Replacements in a minibinder against an Erysipelotrichales spermine/spermidine acetyltransferase

Target acetyltransferase: MLKYRRIYELDDELYDFHLRQKQYYLLEGTVPTKEYIIEQMDNPEGFDEKDHYIKKIYYNEKMVALIDYQIGYRFSMKHDNSCLWIGLFLVDESWQRKGIGKEIMEFMIDEYKETCSTVQLACIKENLKGLCFWEKLGFKEIDVKRCGNLEVRVLEKGI

Starting minibinder, 78 residues: GVDLTGMTLEEALREFRDAARENGGFAYSPYTMAYTALFDIDEILAMIRRLIAETTDPEDIEIYELLLERAERKRKRQ

Predicted complex (target, then binder):
Amino acid sequence: MLKYRRIYELDDELYDFHLRQKQYYLLEGTVPTKEYIIEQMDNPEGFDEKDHYIKKIYYNEKMVALIDYQIGYRFSMKHDNSCLWIGLFLVDESWQRKGIGKEIMEFMIDEYKETCSTVQLACIKENLKGLCFWEKLGFKEIDVKRCGNLEVRVLEKGI
Amino acid sequence: GVDLTGMTLEEALREFRDAARENGGFAYSPYTMAYTALFDIDEILAMIRRLIAETTDPEDIEIYELLLERAERKRKRQ
């Protein structure tokens, strides 16, 4: 059974979790320093703490995943309280391909289906595993944007 | 990332504004990383405030105000 814990600050467990996600950071082209992770955890511009959730996810007392999401539309800086925006979703490399990502997303959809009408996220163009994962869950591309020198595909699912 | 080498601070922040108009929230982190590597944070804050004062376009002002919020958080961590 997965257990979800909301957090507000970086600790050693979370830092070590980020360091283990080597493929993700290789694709992103970033070194996950503590400073980078702290900045990544900030509330999105124009939103506040009540709209932004960062959760550690545990299986048998081990941290297996991290989800960072907000209620409201972030990518155009416009507010849309019916949109759940996933800013970061990482399943630990050693726990991948065990259905954990699907289980988490099913939980998230069930949790928010009464208050949100869509889930949106951005996936790095070269992240073929991530794109396949999201497509299998019924997400569809709605836009393409640039994040510095990275191209990201903006994906959406109705809920 | 974003390569801002050879730009003045004003040029870098105007390019950031343009990127934010086109790409929304996706522009903020890569540009913030790039310009804080090249310029002093107090100079960045002063320039953003100057740009806000000189700008009449409401959309540009909104973008600069969000840039200011982000830069102020960055300074507090230093």

The target site includes an acidic stretch (E35, E39, D42 and E45) and a largely nonpolar patch formed by F75, W85, A122, C147, V152, V154 and the side chain of K145. The starting binder faces the acidic stretch with R70, R73, K74 and R77 of helix 4, and sets F26 of helix 2 against the patch. All structures and binding effects described here are computed predictions, not experimental measurements. Every replacement is in the binder, and each mutant is built on, and compared with, the best design so far.

E22I+F26A alters E22 in helix 1, whose backbone hydrogen-bonds to target K145, and F26, which lies across the nonpolar patch. Predicted affinity is far lower, and no reliable bound structure emerges. Alanine would cover much less of the patch, but its effect cannot be separated from that of E22I.

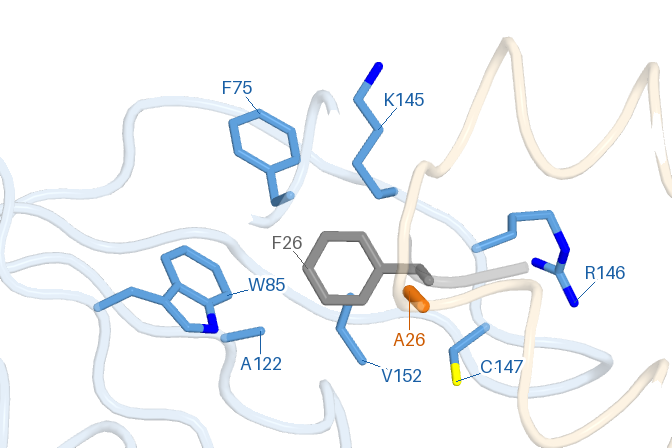
F26A overlaid on the earlier design's pose, with the old side chain gray, the new one orange and target residues, including F75, W85 and C147, blue. In every panel, a dashed line is a polar contact in that particular model; the text follows the consensus of the predictions, so the two can differ.

F26W+L66F enlarges the ring on the patch and replaces L66, which rests against target E45 and M77 from helix 4. The mutant has lower predicted affinity. Its placement is uncertain, so crowding by either larger side chain is only a possibility.

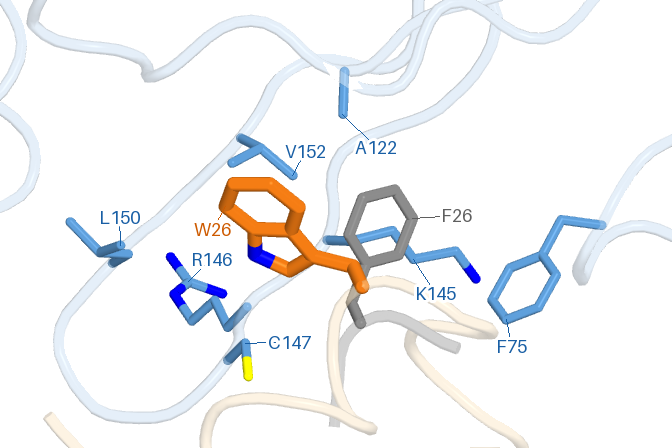
F26W among target residues including F75, K145, C147 and V152.

T32V changes a helix 2 threonine that grazes target E39. Predicted affinity is higher, and the replacement is carried forward. Valine also only grazes E39, but binder R70 gains a hydrogen bond to that residue's backbone and binder R77 a salt bridge to its side chain. Binder G25 loses its backbone hydrogen bond with target F75. Exchanging a hydroxyl for a methyl may therefore act indirectly, by adjusting how the helices sit.

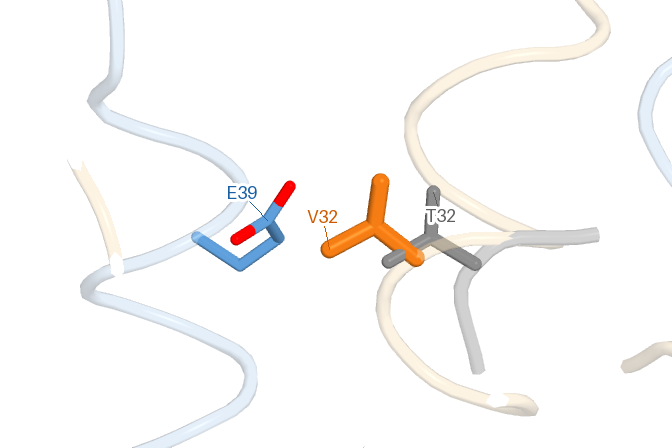
T32V beside target E39.

E22Y+L66K puts tyrosine at the backbone contact with target K145 and lysine in place of the leucine against target E45. Here predicted affinity is far lower, with no dependable pose. Lysine might be expected to suit a glutamate neighbor, but any such benefit is not evident in this pair.

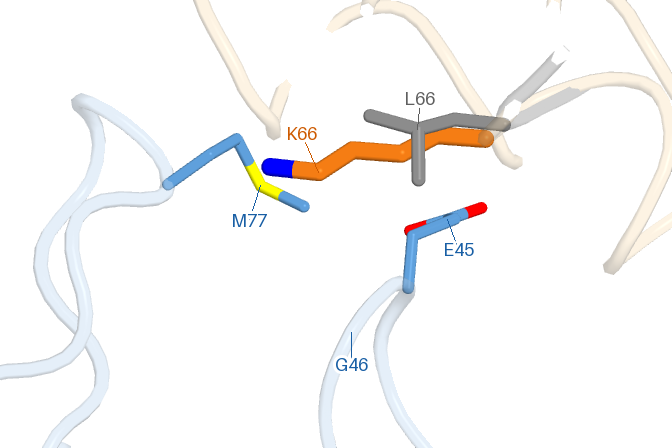
L66K with target E45, G46 and M77.

S29L replaces a helix 2 serine in marginal contact with target E39. The result is a much lower predicted affinity. The binder cannot be placed with confidence, so no contacts are available to explain the loss.

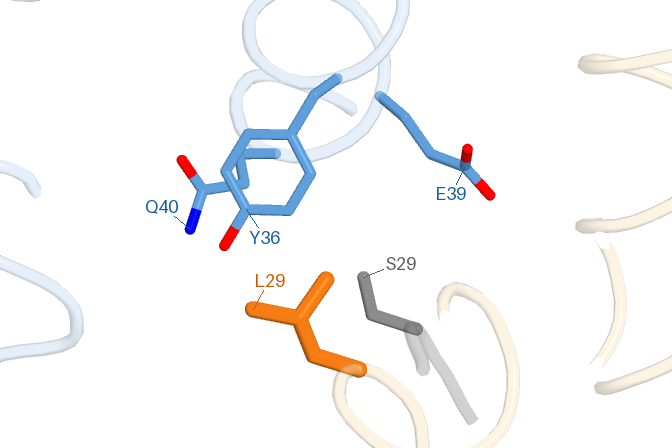
S29L with target Y36, E39 and Q40.

G1Y+R77G changes the N-terminal glycine, which brushes target G148 and N149, and R77, which lies against target I38 and forms salt bridges with E39 and D42. Predicted affinity is far lower, and the binding mode is unresolved. Glycine cannot make those bridges and may loosen helix 4, though the tyrosine could also contribute.

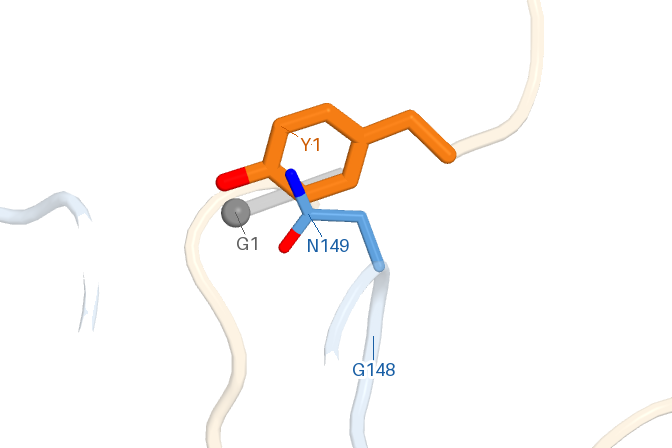
G1Y overlaid on the earlier design's pose, near target G148 and N149.

L66M+R70M replaces two residues that rest on target E45; R70 also forms salt bridges with target E39 and E45 and hydrogen-bonds to the E39 backbone. This pair gives lower predicted affinity. Both methionines touch E45, and M66 reaches target M77, but the polar bonds of R70 disappear, as does the bridge from binder R77 to E39. Nonpolar contact probably compensates poorly for charge pairing here.

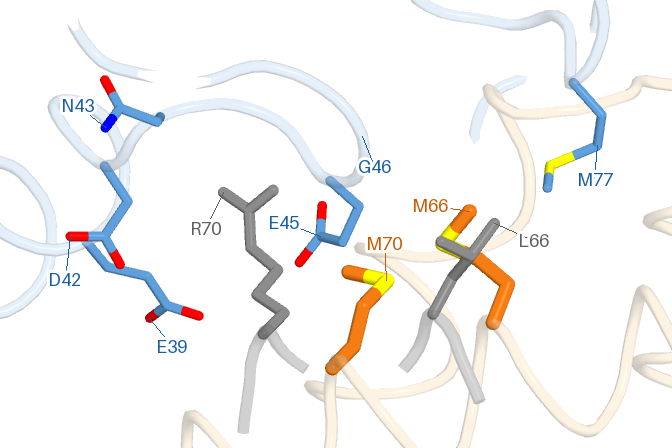
L66M+R70M with target residues including E39, E45 and M77.

F26L+V32I exchanges the ring on the nonpolar patch for leucine and enlarges the valine bordering target E39. Predicted affinity is essentially unchanged, and neither replacement is kept. L26 retains only target K145 and C147, while I32 remains peripheral. The wider reach of phenylalanine thus seems dispensable, at least alongside I32.

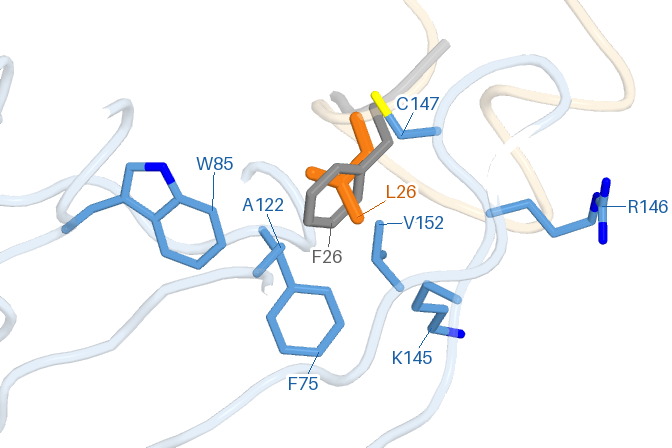
F26L among target residues including F75, W85, K145 and C147.

In N23G+R73V, the original N23 of helix 1 lies against target R146 and hydrogen-bonds to its backbone, while R73 pairs with target D42 and bonds to the N43 backbone. Predicted affinity is far lower, without a trustworthy pose. Neither new residue can make side-chain hydrogen bonds, so either replacement could be responsible.

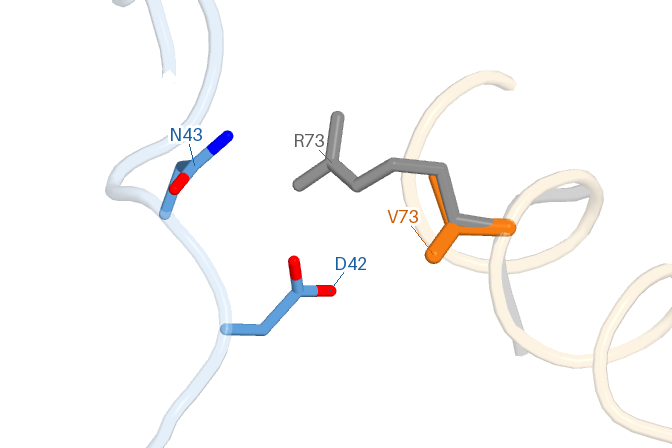
R73V overlaid on the earlier design's pose, near target D42 and N43.

R70I changes only the arginine that bridges target E39 and E45. Predicted affinity is lower. Isoleucine scarcely reaches E45, binder Y28 loses contact with that residue, and binder M33 and R77 lose their links to E39. The arginine seems both to complement the acidic surface and to keep its neighbors engaged.

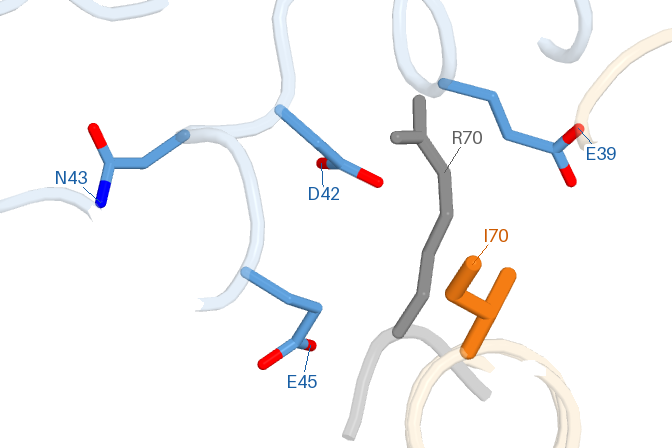
R70I with target E39, D42, N43 and E45.

S29P introduces proline where serine skims target E39. It yields lower predicted affinity. P29 has no persistent target contact, although binder G1 gains a backbone hydrogen bond with target N149. Proline may strain helix 2, but the contacts do not establish a cause.

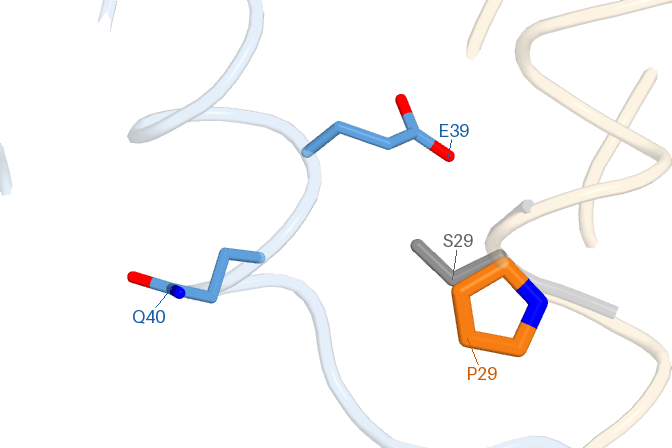
S29P with target E39 and Q40.

E22W alters only the glutamate whose backbone bonds to target K145. Predicted affinity is far lower, and no convincing complex forms. A backbone bond does not itself require glutamate, yet isoleucine, tyrosine and tryptophan here all accompany large losses. The negative charge may matter near target K145 and R146, or bulky hydrophobic groups may disturb helix 1.

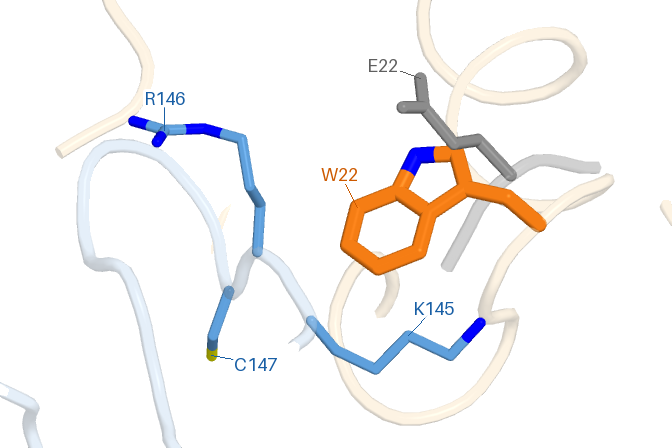
E22W overlaid on the earlier design's pose, near target K145, R146 and C147.

S29L+E69T replaces the serine at the edge of target E39 together with E69 of helix 4, which hydrogen-bonds to the backbone of target G46. Predicted affinity is higher, and both replacements join T32V. L29 nestles against target Y36, E39 and Q40, while T69 makes no lasting contact. Since S29L alone is strongly unfavorable on the same background, its effect depends on position 69. Removing a negative charge near the acidic stretch may let the leucine settle, but E69T is not tested alone.

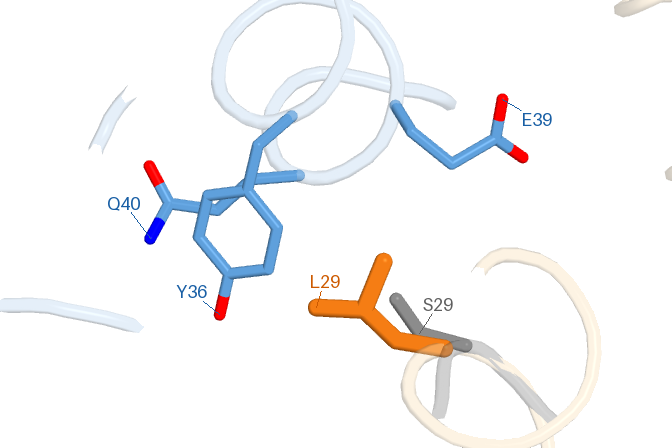
S29L, in the S29L+E69T mutant, with target Y36, E39 and Q40.

Y35L+A71F changes residues in helices 2 and 4 that have no sustained contact with the target. With higher predicted affinity, this mutant becomes the best design so far. Neither new side chain engages the target, and binder R70 loses its close packing against target E45 while keeping the salt bridge. The contacts do not explain the gain; better packing within the binder is one possibility.

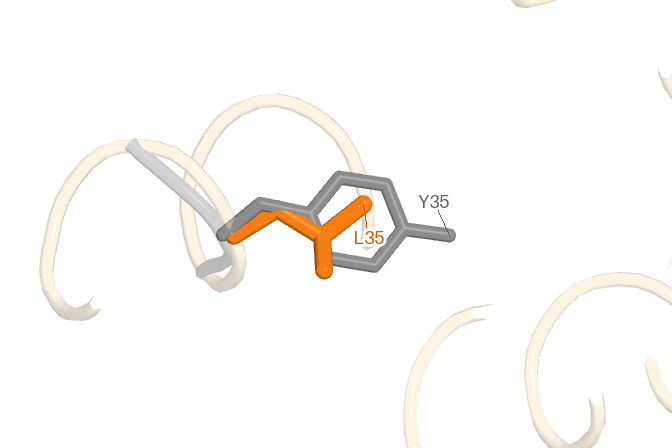
Y35L, with no target residue near enough to be drawn.

M33Q+A46D replaces M33 of helix 2, which lies across target E35, Y36 and E39, and A46 of helix 3, which has no regular target partner. Predicted affinity is lower. Q33 keeps only Y36, D46 stays off the interface, and binder G1 loses its backbone-to-backbone bond with target N149. Reduced packing by the polar glutamine is a plausible cause, though aspartate may also destabilize its helix.

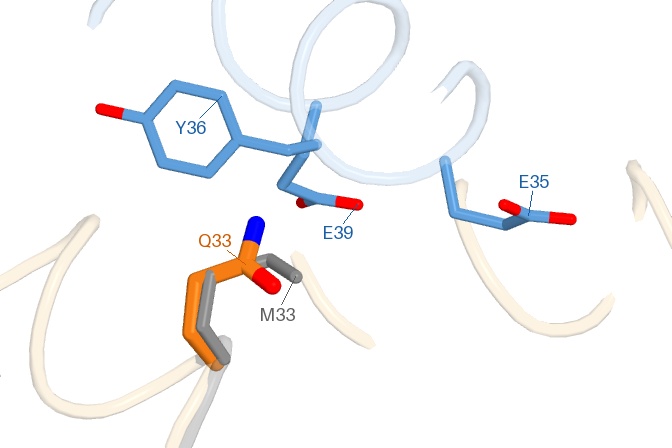
M33Q with target E35, Y36 and E39.

L66E+R70A replaces the leucine against target E45 and M77 and the arginine paired with target E39 and E45. Far lower predicted affinity follows. E66 touches E45 but not M77, A70 hardly reaches E45, and binder Y28, K74 and R77 lose packing, although binder T69 now meets E45. Adding a negative charge while removing a positive one probably makes helix 4 a poor match for the acidic stretch.

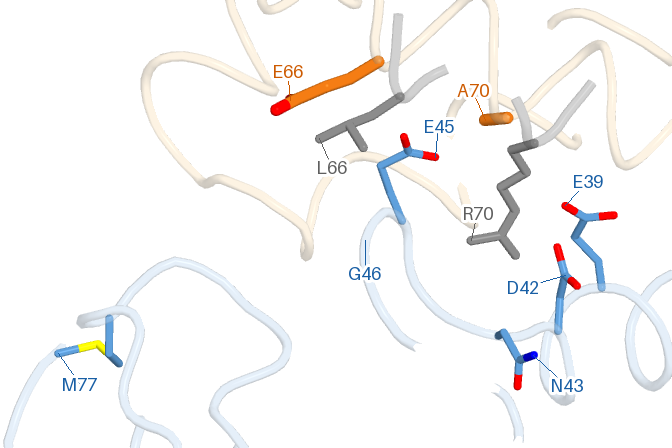
L66E+R70A with target residues including E39, D42, E45 and M77.

The best design overall carries S29L+T32V+Y35L+E69T+A71F. Its predicted affinity is far higher than that of the starting binder, and its interface is modelled with confidence.

Final sequence: GVDLTGMTLEEALREFRDAARENGGFAYLPYVMALTALFDIDEILAMIRRLIAETTDPEDIEIYELLLTRFERKRKRQ

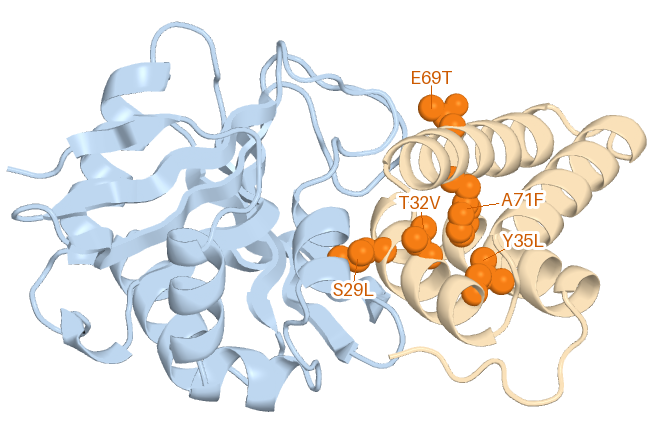
The final complex, with the target pale blue, the binder pale orange and side chains that differ from the start as orange spheres.

Against this target, the predictions favor long, positively charged side chains at binder positions 70, 73, 74 and 77, facing target E35, E39, D42 and E45. The evidence is most direct for R70; R73 and R77 are changed only alongside other residues, and K74 is untested. On helix 2, they favor hydrophobic residues: V32 and M33 against the target helix bearing Y36 and E39, L29 when accompanied by T69, and phenylalanine at 26 on the nonpolar patch, where leucine appears tolerable. L35 and F71 are favored as a pair, away from the interface.

The predictions also favor retaining binder E22 and N23 beside target K145 and R146, and binder L66 against target E45 and M77, although N23 and L66 are never varied alone. They argue against removing positive charge from helix 4, placing a bulky hydrophobic residue at 22, and using proline at 29 or leucine there while E69 remains.